The target was an XRE-family HTH domain transcriptional regulator from Brevundimonas.

Target sequence: MLDTDAIRRRISELGLSQAQVAIACGMTQPHLSKILSNAVKPGKKATSALEAWLSGEKATSTVDQLGRLAARLEATTPAKRMHVMQFLATLERLL

Starting minibinder: SRKLTIEELERLQREYAYKIFGPEAAEAIEAEAEAEADEEASEDVELYRSLMNFSMSVVLRANQ

Predicted starting complex, target first:
Amino acid sequence: MLDTDAIRRRISELGLSQAQVAIACGMTQPHLSKILSNAVKPGKKATSALEAWLSGEKATSTVDQLGRLAARLEATTPAKRMHVMQFLATLERLL
Amino acid sequence: SRKLTIEELERLQREYAYKIFGPEAAEAIEAEAEAEADEEASEDVELYRSLMNFSMSVVLRANQ
């Protein structure tokens, strides 16, 4: 059973945003937000990731996230890959 | 230069989710990713999660 109050306290103690925690746990921010507001119950994977994060296990890095995205881009269709690349190009210009 | 807000990123993510997957599929994919699957998700859901996580990670690092 996941203790969402403990997670919220830990986020506050570390001065992190929900977005930062979601990234560290390998989930999307909307999903974490729903878990922390008790709007959805976390499944097995999400529960394990949050418990590992509380215990101080290594967080997922931006490089790790890039590797995961690259693997998915190799597996997908050329049309989807093109749109993903357009998104990334647009994002790069906005930063 | 102006930093990209999380809200602006989320709008961009949704816009491109619609382009990448089509309107009907994008809504289903977003819902599945947000509802948490205990099992292996489809390739499209995994692409969506990877894209969302990577782009948010980049923006957060840029905004520090």

All structures and effects on binding described here were computed predictions, not measurements.

## Step 1: E34F, D44Y and F54M

The binder's Glu34, in helix 2, touched target Pro30 and formed a salt bridge with Lys34. In helix 3, Asp44 paired with target Lys80, and Phe54 lay against target Thr62, Gln65, Leu66, Leu69 and Leu88. Together, the swaps were a large predicted regression from the start, which remained the working design. Phe34 only grazed target Val40, Tyr44 had no steady partner, and Met54 lost target Thr62 and Leu88. The missing salt bridges and reduced packing may all have contributed.

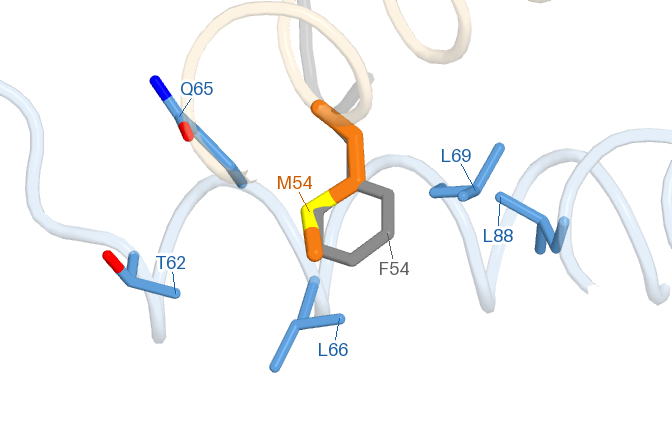
F54M beside target Thr62, Leu66, Leu69 and Leu88, with the old side chain gray, the new one orange and target residues blue. These views use one predicted model apiece and draw its polar contacts as dashes; only those that persist from model to model count as bonds in the text.

## Step 2: Q13Y, E36D and R49Y

Binder Gln13, in helix 1, touched target Phe87; the loop residue Glu36 met target His31 and Gly43; and Arg49, in helix 3, brushed target Thr28. The swaps seemed to leave predicted affinity lower and were dropped. Tyr13 kept its partner, Asp36 hydrogen-bonded to the target backbone at Gly43 and Ala46, and Tyr49 met target Met27 and Thr28. Losses elsewhere, including binder Asp38's bond to the target Lys44 backbone, may have outweighed these gains.

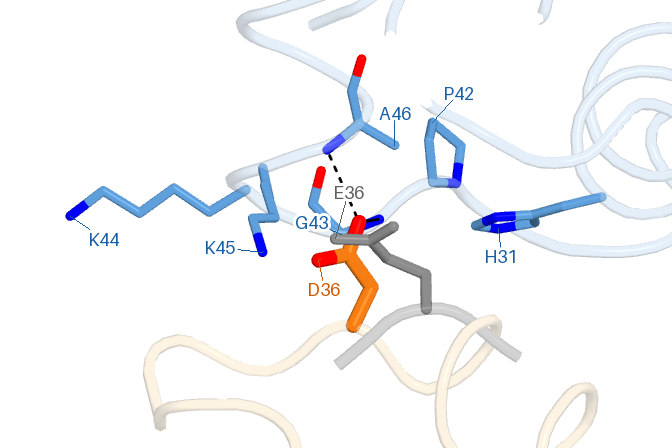
E36D near target His31, Gly43, Lys44, Lys45 and Ala46.

## Step 3: E34Y, E46L and R49E

Binder Glu34 paired with target Lys34, while in helix 3 Glu46 rested on target Arg72 and Arg49 skimmed target Thr28. The computed verdict was beneficial, and all three swaps entered the working design. Tyr34 lay across target Pro30, His31, Lys34 and Val40, Leu46 kept its partner, and Glu49 formed a salt bridge with target Lys45. Reversing the charge near a lysine plausibly helped, though that swap was not tested alone.

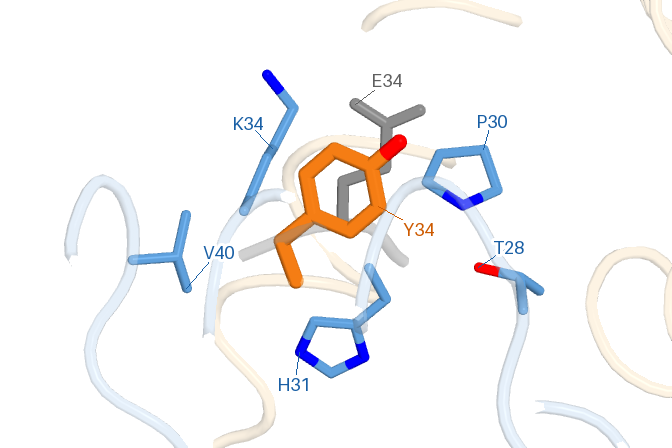
E34Y beside target Pro30, His31, Lys34 and Val40.

## Step 4: E10Q and A33Y

Binder Glu10, in helix 1, scarcely reached target Gln29, and Ala33, in helix 2, just brushed target His31. With both swaps, engagement was predicted to be enhanced, and they were kept. Gln10 hydrogen-bonded to target Gln29, while Tyr33 settled against target Thr28 and His31, bonding to the former's backbone and to the latter. Turning marginal contacts into specific ones probably explained the joint gain.

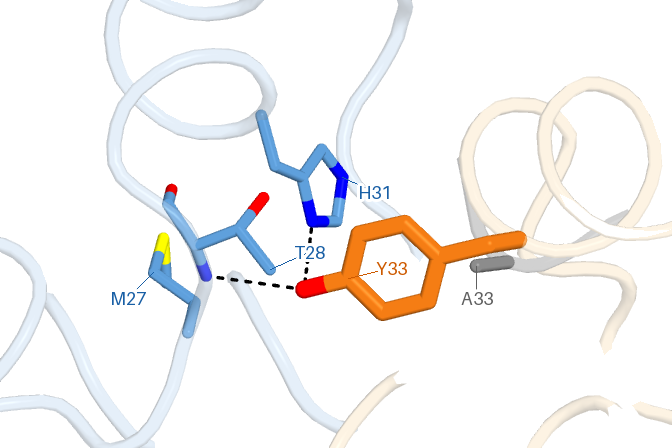
A33Y beside target Met27, Thr28 and His31.

## Step 5: L12M

Binder Leu12, in helix 1, sat against target Phe87, Thr90 and Leu91. The swap brought essentially no predicted change from the working design, so leucine stayed. Met12 kept those partners and added target Leu94, suggesting that a flexible hydrophobic chain of similar size served about equally well.

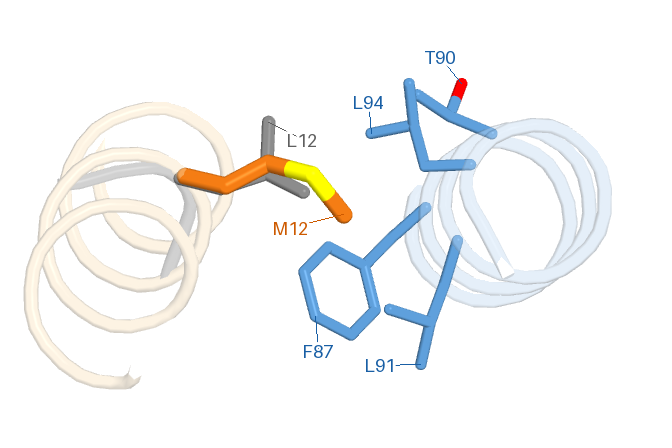
L12M among target Phe87, Thr90, Leu91 and Leu94.

## Step 6: Y34E

Binder Tyr34 by now rested on target His31 and Lys34. Restoring glutamate appeared to leave predicted affinity higher, and this became the working design. Glu34 kept both contacts and regained the salt bridge with target Lys34, which probably outweighed the hydrogen bonds that binder Tyr33 and Glu36 lost to target His31. The gain in step 3 may therefore have come from E46L or R49E.

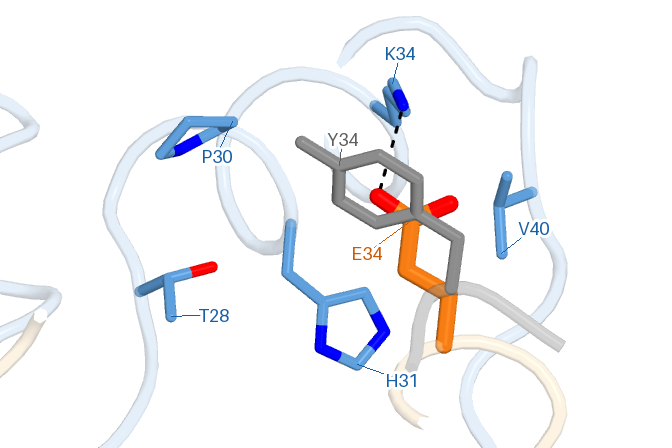
Y34E beside target Pro30, His31, Lys34 and Val40.

## Step 7: L12W and Y33T

Binder Leu12 contacted target Phe87, Thr90 and Leu91, and Tyr33 covered target Thr28 and His31. The prediction judged the pair strongly detrimental, and it was discarded. Trp12 touched only target Thr90 and Leu94, while Thr33 made just a backbone hydrogen bond to target Thr28. Binder Leu4, Tyr16 and Lys19 also lost interactions. Excess bulk at position 12, the missing ring at 33, or both could have been responsible.

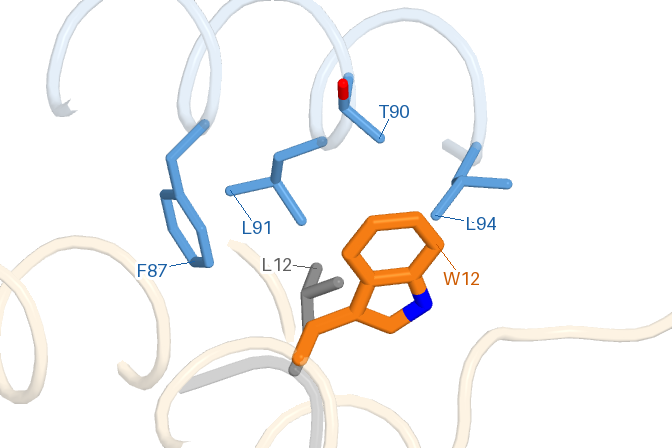
L12W among target Phe87, Thr90, Leu91 and Leu94.

## Step 8: Q10N, Y33K and S55A

Binder Gln10 bonded to target Gln29, Tyr33 engaged target Thr28 and His31, and Ser55, in helix 3, touched target Phe87. A binder taking on these swaps was expected to be severely impaired, and none was kept. Ala55 preserved its contact, but neither Asn10 nor Lys33 held the target steadily. Asparagine was perhaps too short, and lysine a poor substitute for a flat ring.

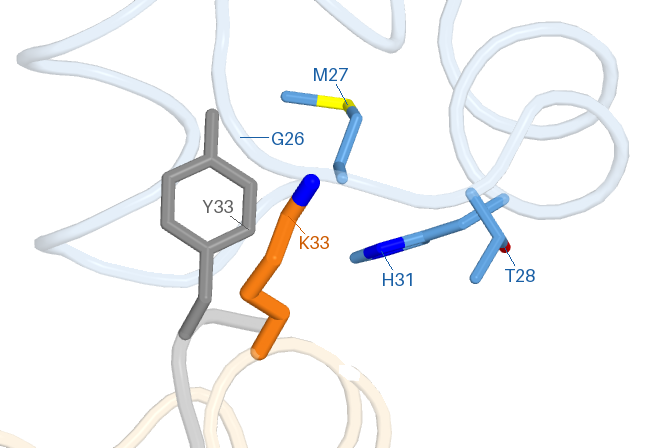
Y33K near target Gly26, Met27, Thr28 and His31.

## Step 9: L9F

Binder Leu9, in helix 1, made glancing contact with target Phe87 and Leu91. The swap was a regression in modelled binding, so leucine remained. Phe9 pressed more firmly on target Leu91, and the contacts did not explain the decline.

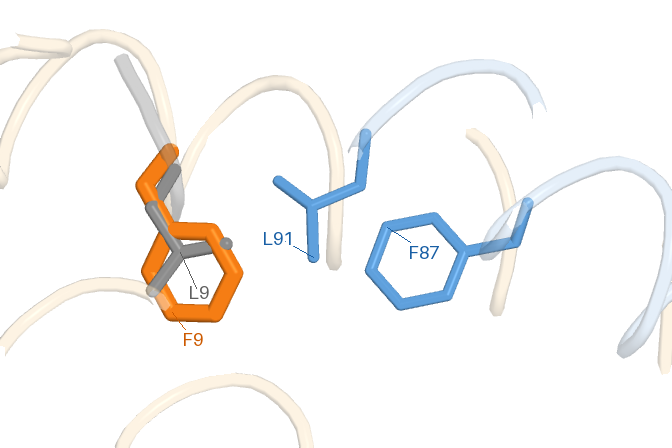
L9F beside target Phe87 and Leu91.

## Step 10: Y33E

Binder Tyr33 lay against target Thr28 and His31 and bonded to the Thr28 backbone. Glutamate seemed to leave predicted affinity far lower and was rejected. Glu33 hydrogen-bonded to both target residues and still leaned on His31, but lost the packing and backbone bond at Thr28. This isolated swap suggested that polar contacts could not replace the fit of the tyrosine ring.

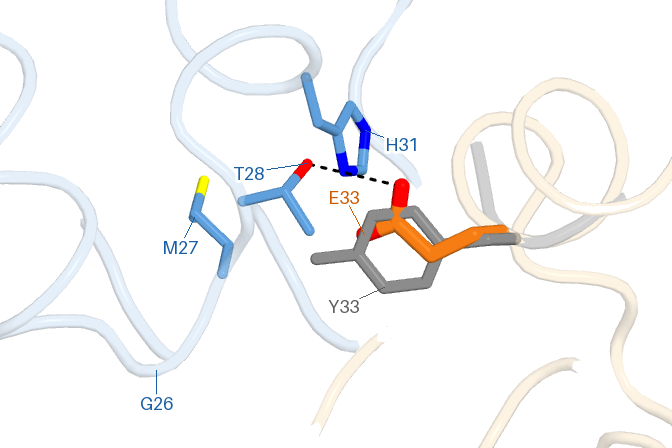
Y33E near target Gly26, Met27, Thr28 and His31.

## Step 11: F21L and F54W

Binder Phe21, in helix 1, grazed target Lys80, while Phe54 nestled among target Thr62, Gln65, Leu66, Leu69 and Leu88. The computed verdict was heavily detrimental, and both phenylalanines stayed. Leu21 had no lasting contact, Trp54 lost target Leu88, and binder Tyr16 and Ile20 gave up interactions. Met54 had also missed Leu88, hinting that phenylalanine fitted this site best, although neither replacement was tried alone.

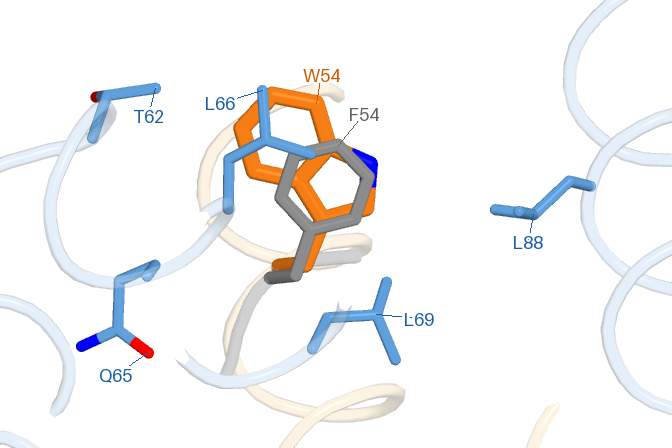
F54W among target Thr62, Gln65, Leu66, Leu69 and Leu88.

## Step 12: K19L

Binder Lys19, in helix 1, leaned on target His83. With leucine there, engagement was predicted to be roughly preserved, and the working design was left unchanged. Leu19 hardly reached the histidine, so that contact probably contributed little.

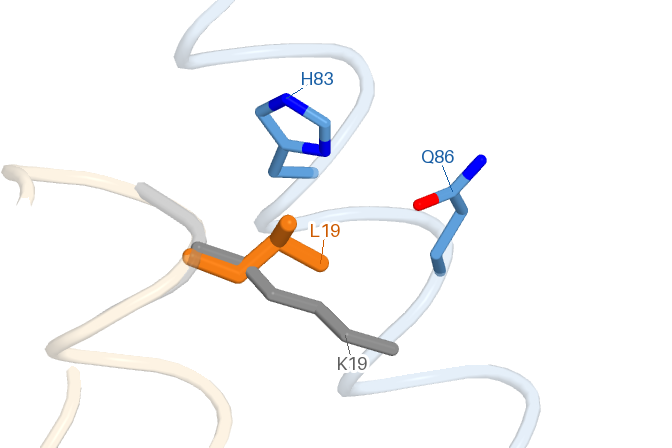
K19L beside target His83 and Gln86.

## Step 13: K19N, F21Y and L47E

Binder Lys19 touched target His83, Phe21 brushed target Lys80, and Leu47, in helix 3, lay against target Arg72, Thr76 and Val84. The swaps were a large predicted regression and were dropped. The binder could not be placed reliably, so no new contacts could be read. A charge in Leu47's partly hydrophobic site was one possible cause.

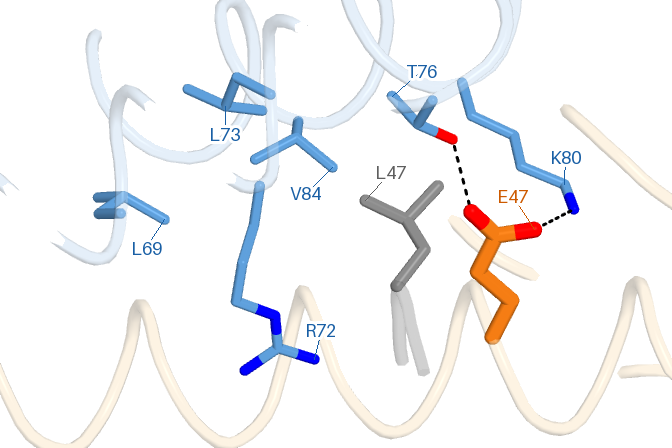
L47E with target Leu69, Arg72, Leu73, Thr76, Lys80 and Val84.

## Step 14: Y33Q and L47Q

Binder Tyr33 engaged target Thr28 and His31, and Leu47 met target Arg72, Thr76 and Val84. The glutamines appeared to leave computed affinity much lower, and neither was kept. Gln33 retained only target His31; Gln47 stayed on target Arg72 and hydrogen-bonded to Thr76 but lost Val84. Reduced nonpolar packing at either site may have been to blame.

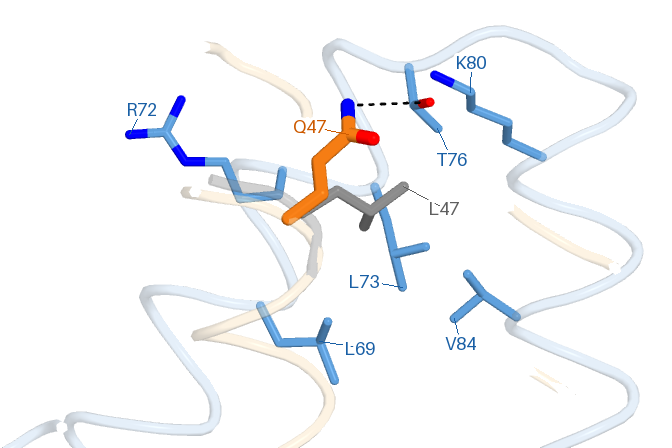
L47Q with target Leu69, Arg72, Leu73, Thr76, Lys80 and Val84.

## Step 15: K19L, Y33T and D44N

Binder Lys19 touched target His83, Tyr33 covered target Thr28 and His31, and Asp44 paired with target Lys80. The variant was judged strongly detrimental to predicted binding and set aside. Leu19 and Asn44 only skimmed their partners, Thr33 made just a backbone bond to target His31, and binder Glu36 lost bonds to the target backbone. Since K19L alone had been neutral, the lost ring and salt bridge were the likelier causes.

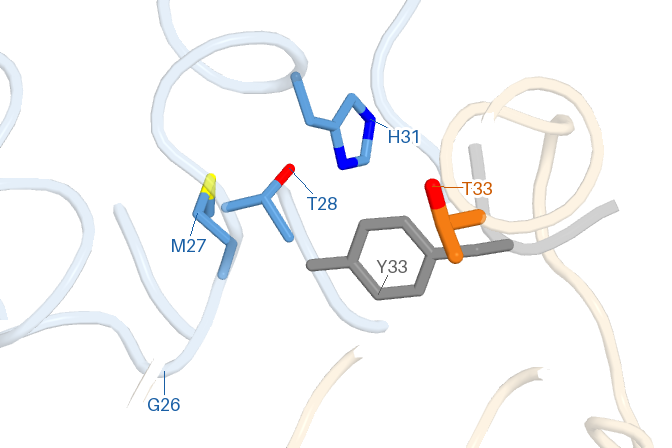
Y33T near target Gly26, Met27, Thr28 and His31.

## Step 16: L9Y and F21N

Binder Leu9 lightly touched target Phe87 and Leu91, as Phe21 did target Lys80. With these swaps, engagement was expected to be greatly impaired, and the working design stood. Both new residues kept the faint contacts, but binder Gln10 lost target Gln29 and Tyr33 lost target Thr28. The swaps may have shifted the binder's helices, disturbing contacts at a distance.

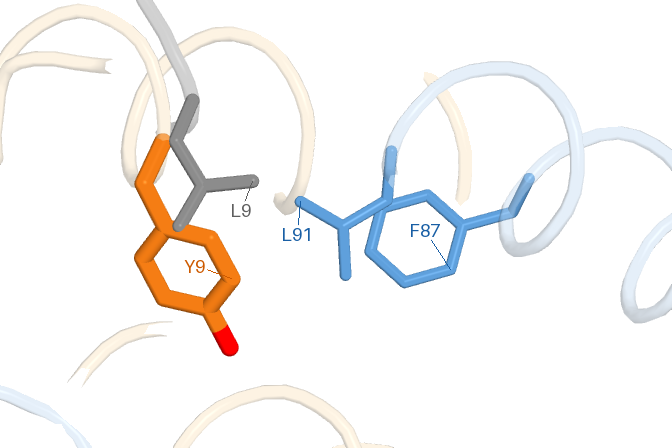
L9Y beside target Phe87 and Leu91.

## The final design and what the predictions favored

The best design emerged from step 6 and carried E10Q, A33Y, E46L and R49E, with Glu34 restored. It was predicted to bind far better than the start, through a confidently modelled interface.

Final sequence: SRKLTIEELQRLQREYAYKIFGPEAAEAIEAEYEAEADEEASEDVLLYESLMNFSMSVVLRANQ

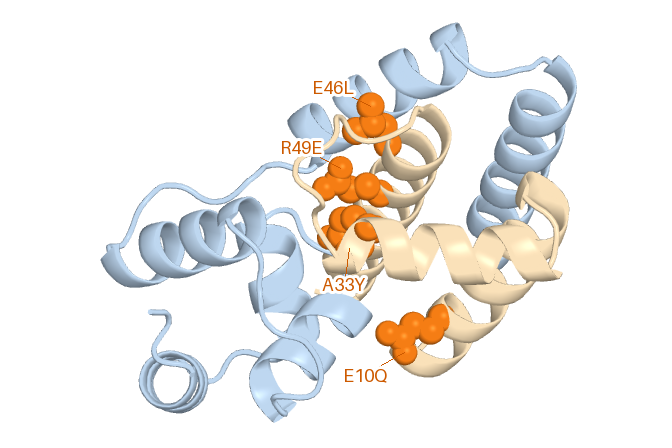
The final complex, with the target pale blue, the binder pale orange and side chains that differ from the start as orange spheres.

The predictions most clearly favored tyrosine at binder position 33, against target Thr28 and His31, and glutamate at 34, paired with target Lys34. Single swaps supported both. Combined swaps gave less direct support to binder Gln10 as a hydrogen-bond partner for target Gln29, and to the acidic Asp44 and Glu49 opposite target Lys80 and Lys45.

On the target's hydrophobic surface, the predictions favored closely fitting nonpolar side chains: leucine or methionine at binder position 12 against target Phe87 and Leu91, and, judging from combined swaps, Leu47 against target Val84 and Phe54 reaching target Leu88. Binder position 19 tolerated leucine.

They argued against replacing binder Tyr33 or putting an aromatic ring at position 9. More tentatively, they disfavored tryptophan at 12 or 54, polar residues at 47, removing the charge at 44, and replacing Phe21, despite its slight contact with the target.